# Fitting an antibody to coenzyme PQQ synthesis D

The site on coenzyme PQQ synthesis D from Anaerococcus mixes nonpolar and aromatic side chains with charged ones, spread across helices and strands. An antibody Fv must displace water from this surface while compensating the polar groups it covers. All structures and binding effects described here are computed, not observed.

Target sequence: MKLDLGKIPKKNVDYDYDEESKIYTILMVHTGLNHRLAQKIWHKPKITRVRLEGMGNTVWEAINGQNSIEDIGEILKEIYGEKAEPLYERLGQYLRHLEKNKFIKY

Starting Fv: VH: QVQLVQSGAEVKKPGASVKVSCKASGYNFESYTINWMRQAPGQGLEWMGWIAVFFKTTTYADKFQGRVTFTLDTSISTAYMELSRLRSDDTAVYYCARSDLEDEPLDYWGQGTLVTVSS VL: DVVMTQSPLSLPVTLGQPASISCRSSQSLLLDDGDDLLHWYLQKPGQSPQLLIYLSSNRFSGVPDRFSGSGSGTDFTLKISRVEAEDVGVYYCMQSVQVPFTFGQGTKLEIK

This is the structural model for those sequences.
Amino acid sequence: MKLDLGKIPKKNVDYDYDEESKIYTILMVHTGLNHRLAQKIWHKPKITRVRLEGMGNTVWEAINGQNSIEDIGEILKEIYGEKAEPLYERLGQYLRHLEKNKFIKY
Amino acid sequence: QVQLVQSGAEVKKPGASVKVSCKASGYNFESYTINWMRQAPGQGLEWMGWIAVFFKTTTYADKFQGRVTFTLDTSISTAYMELSRLRSDDTAVYYCARSDLEDEPLDYWGQGTLVTVSS
Amino acid sequence: DVVMTQSPLSLPVTLGQPASISCRSSQSLLLDDGDDLLHWYLQKPGQSPQLLIYLSSNRFSGVPDRFSGSGSGTDFTLKISRVEAEDVGVYYCMQSVQVPFTFGQGTKLEIK
């Protein structure tokens, strides 16, 4: 997989933010074919929660529709230093994972 | 050689909590994901969730949301699963297993930890 | 949730004969890049599961070549060309396309 560092990811799902802990939680909403009918009957969708901590939390915060992958990597490097290495291999795999799950888009 | 070694069997009463450890060796712990599964006696496998170690990203299966917590101690290459408010139907063998972030097969498994919940 | 359905659930076989196990998913497991996120595991009696086949057809390291996987989309097959005594156990398919990851019910292979 070739990583294009100039690509700019965007968040593609709802999320919660906890002010006390500063932690984001991705809300993976499971909706069926009857999305328009759901608006009329007020049902609760099934939600899977993906908790972000540490570097994952930092990556999510940095995904703002303006930062390229390279920009996000530089943020991680600045905050975590050598603990982030090998930075772009790991970041690329993580972002591909988020994209596979439709949490982000380009 | 990749190895996942889990903590020993536990006997618990309903309402208690259990914390199972999974110590990894033979690979770069931070480069992989740890998944947790369980298997009730005579039953099939059930995925409980995973934690991506390097990025500390955690997903719990909805069934366990609110009762299970995955944590890490990367200084000793160990993952933990804590299940609270135990019920008799939580009696099972609990497994940890490693996967990568891309294709996510569970390539190496721990030996399993029997948790028995009885009144 | 993606439902994984295995058949048969019980598979008695004669030593040295072929065996075949079917796994069907309620949704396609095929990604845009051409990979099927379907994996096969064997749980021998008294042991942890072990990975046999990943991405539908790739044998994991150390798995004998008598094991093969095939299929795409929603229908998958694990084949053993010549069953040996050490192949006894419960076989599971698993999807990793979306959370929660789900397993088939298991196929118990026994020597008759």

Numbering is sequential along each chain. Each variant is compared with its template, the best design so far.

## Heavy-chain CDR-H2 and neighboring CDR-H1

If we introduce heavy-chain S31E and T57W, should we expect the binder to improve?

Result: No, expect a decline. In the template, heavy-chain Ser31 grazes target Arg90, while heavy-chain Thr57 rests against target Leu52 and Tyr94, hydrogen-bonding to the latter. The variant has no reliable pose. Tryptophan may be too bulky here, but neither substitution is tested alone.

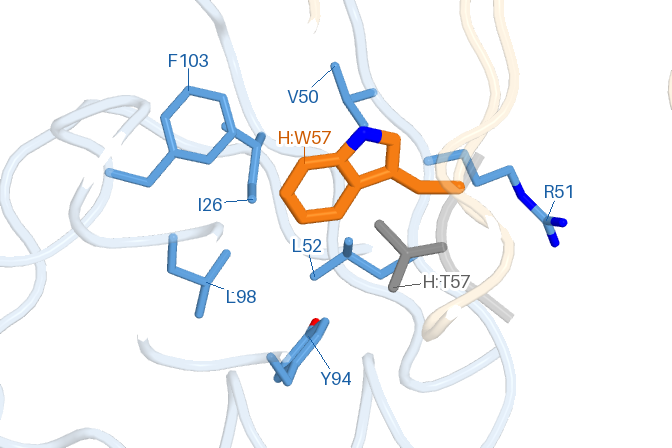
Heavy-chain T57W near target Leu52 and Tyr94, with the old side chain gray, the new orange and target residues blue. Only one of the repeated predictions is pictured each time, with dashes for its possible hydrogen bonds; the text goes by what most predictions agree on, which may be fewer bonds.

If we make heavy-chain F55V, do we lose affinity?

Result: Yes, predicted affinity falls. Heavy-chain Phe55 nestles among target Met55, Gly56, Val59, Arg90 and Tyr94, with a backbone hydrogen bond to Gly56. Valine probably cannot fill the ring's space, although the variant's placement is uncertain.

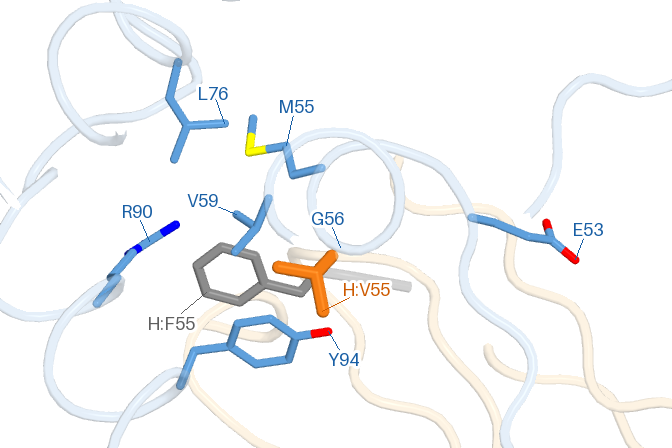
Heavy-chain F55V, laid onto the template's pose, near target Met55, Val59 and Tyr94.

Do heavy-chain F54I and K56E sacrifice binding strength?

Result: Yes, modelled strength is sacrificed. Heavy-chain Phe54 lies against target Met55, Lys83, Ala84 and Arg90, and heavy-chain Lys56 pairs backbones with target Glu53. The variant cannot be placed confidently. Repulsion between the two glutamates is plausible, but isoleucine could share the blame.

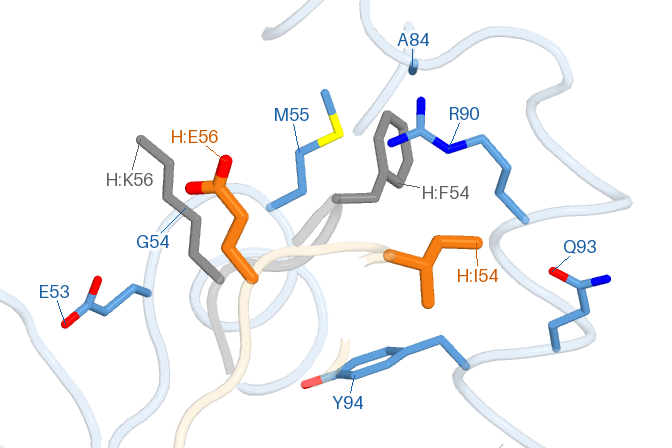
Heavy-chain F54I and K56E near target Glu53, Met55 and Arg90.

Should we expect heavy-chain A52I to improve the binder?

Result: Yes, a large improvement is expected, and this becomes the template. Alanine makes no lasting contact, whereas isoleucine reaches target Tyr94 and His97, probably filling a gap beside their rings. Heavy-chain Thr59 also gains a hydrogen bond to the backbone of target Arg49, while heavy-chain Leu101 stops packing against target His97.

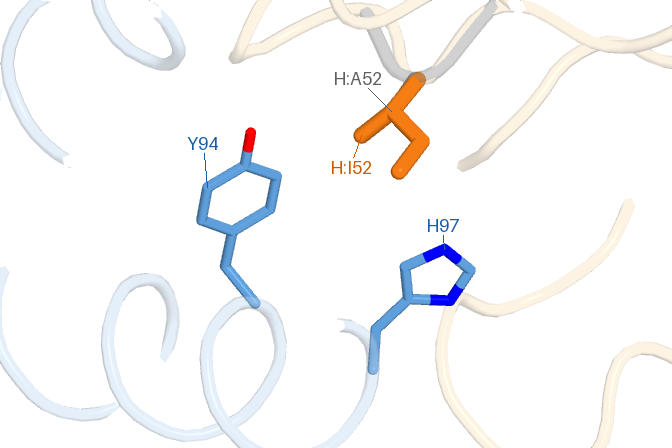
Heavy-chain A52I beside target Tyr94 and His97.

If we make heavy-chain E30S, do we lose affinity?

Result: Yes, computed affinity falls. Glutamate only brushes target Arg90 in this template, and serine makes no steady contact, so the contacts do little to explain the decline.

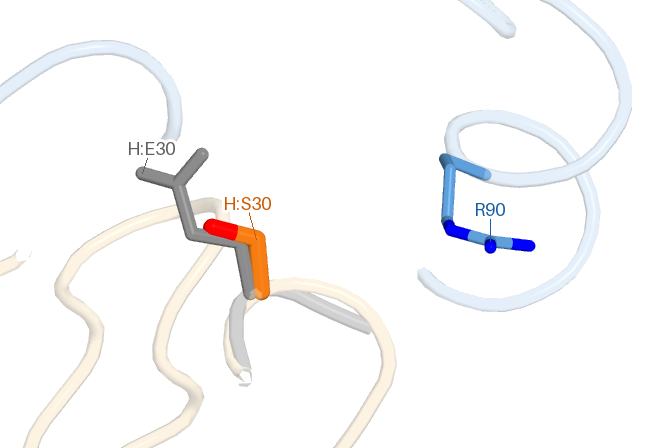
Heavy-chain E30S near target Arg90.

Does heavy-chain T59W sacrifice binding strength?

Result: Yes, predicted strength drops sharply. Threonine touches target Val50 and hydrogen-bonds to the Arg49 backbone. Tryptophan spreads across target Met28, Thr48, Val50 and Phe103 but loses that bond. Light-chain Val99 trades its contact with target Met28 for a backbone hydrogen bond to target Asn101, and heavy-chain Leu101 loses its hydrogen bond to target His97. The bulky ring apparently disturbs the wider fit.

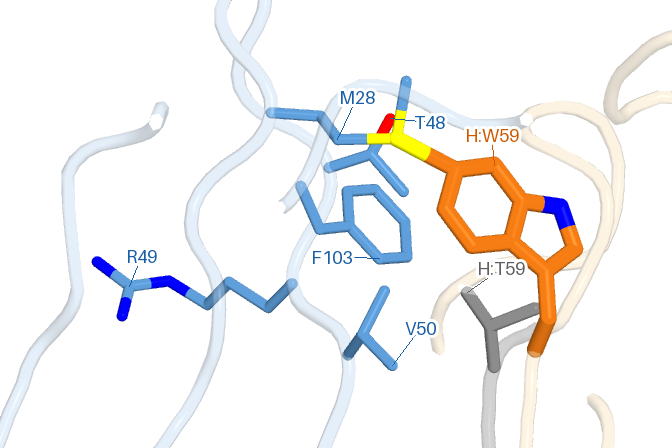
Heavy-chain T59W among target Met28, Thr48, Val50 and Phe103.

If we introduce heavy-chain T57V, should we expect improvement?

Result: No, expect a steep decline. Valine resembles threonine in shape but lacks a hydroxyl to hydrogen-bond with target Tyr94. No dependable pose emerges, suggesting that shape alone is insufficient here.

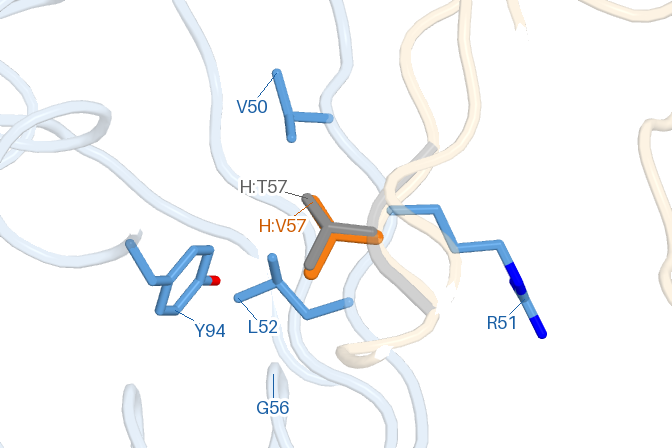
Heavy-chain T57V near target Leu52 and Tyr94.

If we make heavy-chain F54L and K56L, do we lose affinity?

Result: No, we gain predicted affinity, and both substitutions carry forward. Heavy-chain Leu54 keeps target Met55 and Arg90 but gives up Lys83 and Ala84. Heavy-chain Leu56 preserves the packing and backbone bond with target Glu53, so that pairing needs no positive charge. These contacts do not explain the gain, and neither substitution can be credited alone.

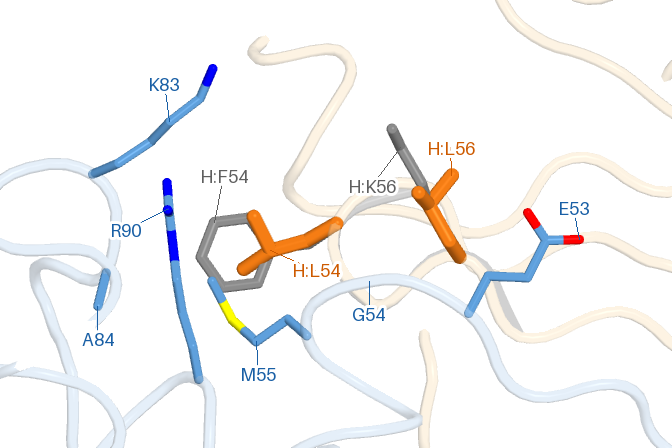
Heavy-chain F54L and K56L near target Glu53, Met55 and Arg90.

## CDR-H3, the light chain and the target's strand edge

Do heavy-chain E102W and light-chain L31E sacrifice binding strength?

Result: Yes, a large loss is predicted. Heavy-chain Glu102 forms a salt bridge with target Arg96 and a backbone hydrogen bond to target Lys100; tryptophan instead leans on target His97. Light-chain Leu31 packs against that lysine, which the replacement glutamate scarcely reaches. Heavy-chain Ile52, Thr59 and Leu101 also lose contacts, suggesting that the pair shifts the interface.

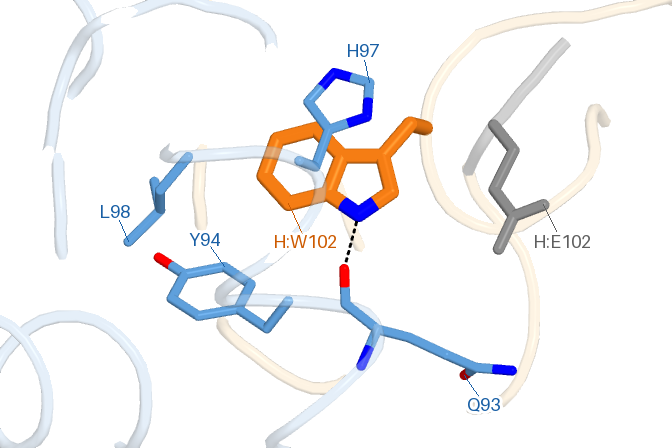
Heavy-chain E102W near target Tyr94 and His97, with the template laid onto the new pose.

Should we expect heavy-chain T59E with light-chain V97Q to improve the binder?

Result: No, expect a large decline. Heavy-chain Thr59 sits against target Arg49 and Val50, while light-chain Val97 only skims target Lys100. The variant has no trustworthy pose. Burying a charge against the strand may be costly, but the two effects cannot be separated.

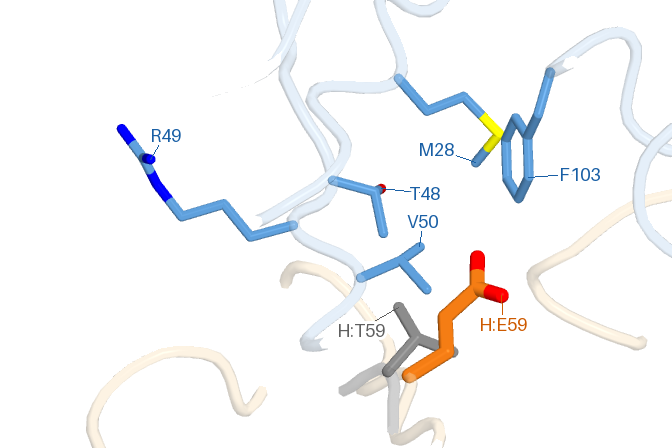
Heavy-chain T59E near target Met28, Arg49 and Val50.

If we make heavy-chain E30Y and T59V, do we lose affinity?

Result: No, predicted affinity is roughly kept, and the template stays. Heavy-chain position 30 exchanges a glancing contact with target Lys83 for one with Arg90. Heavy-chain Val59 retains target Val50 without the Arg49 hydrogen bond, and heavy-chain Glu102 loses its packing against target Arg96. Unless tyrosine compensates, a compact side chain seems to matter more than that bond.

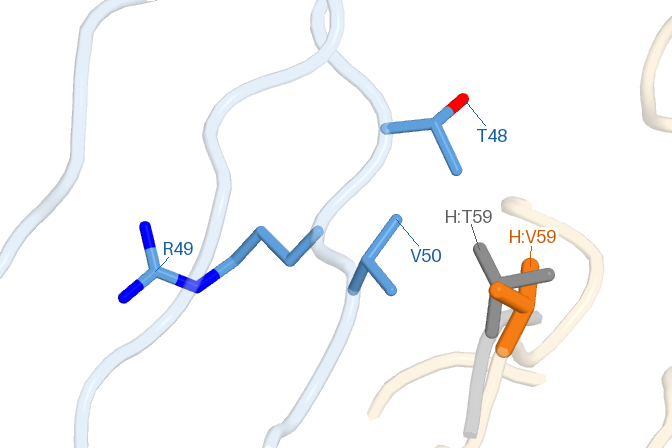
Heavy-chain T59V beside target Thr48, Arg49 and Val50.

Do heavy-chain L56D and L101N sacrifice binding strength?

Result: Yes, much of the modelled strength is sacrificed. Heavy-chain Leu56 adjoins target Glu53, and heavy-chain Leu101 covers target Gln93 and Tyr94 while its backbone bonds to His97. The variant's pose is uncertain. Aspartate may repel target Glu53, and polar asparagine may replace leucine's packing poorly.

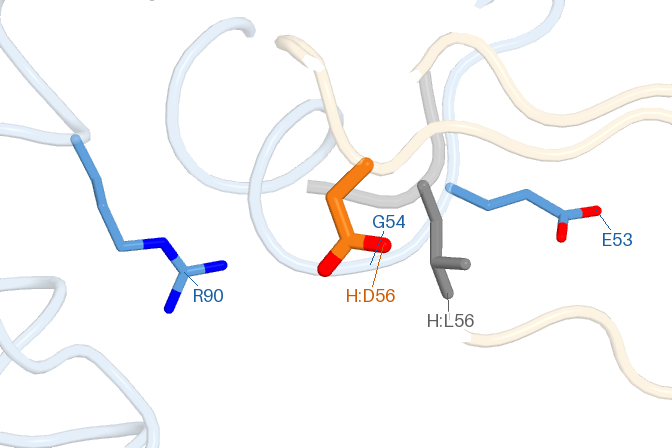
Heavy-chain L56D near target Glu53, Gly54 and Arg90.

If we introduce heavy-chain E102V, should we expect improvement?

Result: Yes, improvement is expected, and valine joins the template. The salt bridge to target Arg96 disappears, but packing against it and the backbone bond to target Lys100 remain. The bridge perhaps fails to repay the cost of stripping water from glutamate.

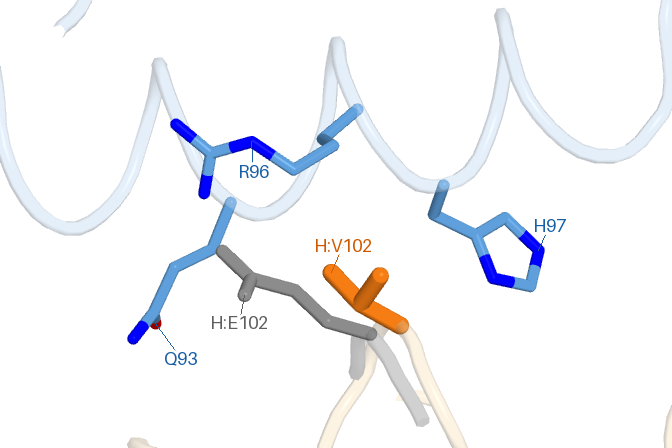
Heavy-chain E102V near target Gln93, Arg96 and His97.

If we make heavy-chain E104M, do we lose affinity?

Result: No, computed affinity is about the same, and the template keeps glutamate. A salt bridge to target Lys100 gives way to faint contacts with target His97 and Lys100, suggesting that this bridge offers little net benefit.

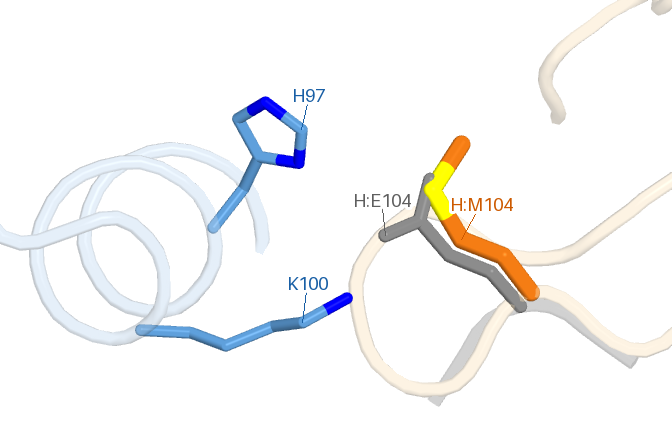
Heavy-chain E104M near target His97 and Lys100.

## Heavy-chain CDR-H1

Does heavy-chain T33V sacrifice binding strength?

Result: Yes, predicted strength falls greatly. Neither residue steadily touches the target, yet heavy-chain Thr59 and Leu101 lose their hydrogen bonds to target Arg49 and His97, respectively. The threonine hydroxyl may help organize the binding loops from within.

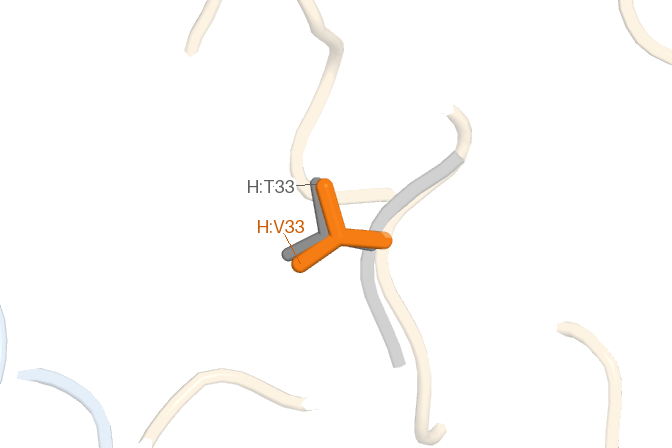
Heavy-chain T33V, with no target residue close enough to draw.

Should we expect heavy-chain S31D and I34M to improve the binder?

Result: Yes, improvement is expected, and both are kept. Heavy-chain Asp31 turns a marginal contact with target Arg90 into a salt bridge, while heavy-chain position 34 has no lasting target contact before or after. The bridge is a plausible contributor, but methionine could also help through internal packing.

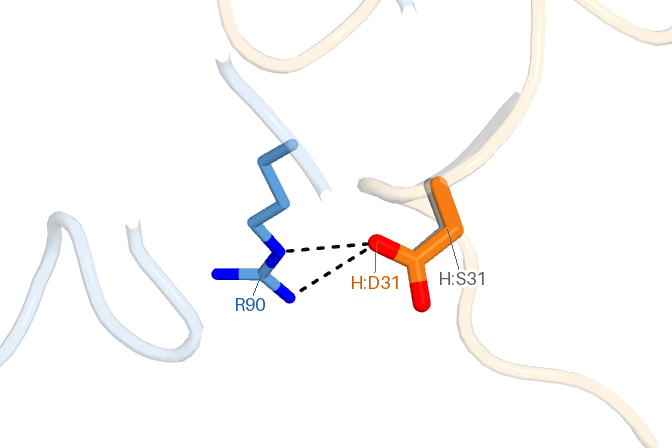
Heavy-chain S31D beside target Arg90.

## The whole interface

The best design carries heavy-chain S31D, I34M, A52I, F54L, K56L and E102V. It is predicted to bind far better than the start, through a confidently modelled interface.

Final Fv: VH: QVQLVQSGAEVKKPGASVKVSCKASGYNFEDYTMNWMRQAPGQGLEWMGWIIVLFLTTTYADKFQGRVTFTLDTSISTAYMELSRLRSDDTAVYYCARSDLVDEPLDYWGQGTLVTVSS VL: DVVMTQSPLSLPVTLGQPASISCRSSQSLLLDDGDDLLHWYLQKPGQSPQLLIYLSSNRFSGVPDRFSGSGSGTDFTLKISRVEAEDVGVYYCMQSVQVPFTFGQGTKLEIK

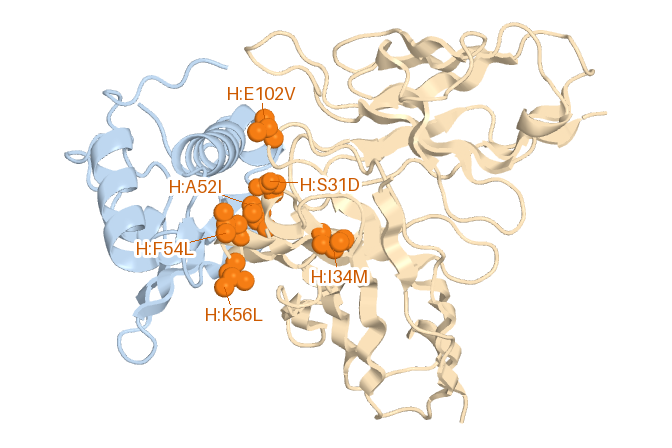
The final complex, with the target pale blue, the binder pale orange and the substituted side chains as orange spheres.

The predictions favor an interface built on heavy-chain CDR-H2, whose backbone pairs with target Arg51, Glu53 and Gly56. Its preferred side chains are isoleucine at 52 against the target's rings, phenylalanine at 55, hydroxyl-bearing threonine at 57, something compact and uncharged at 59, and leucines together at 54 and 56.

Elsewhere on the heavy chain, they favor Val102 against target Arg96, retention of Thr33 and probably Leu101, and Asp31 facing target Arg90 in combination with Met34. They argue against tryptophan at heavy-chain 59 and valine at 33, 55 or 57. Paired substitutions also caution, less directly, against acids at heavy-chain 56 or 59 and tryptophan at 57 or 102.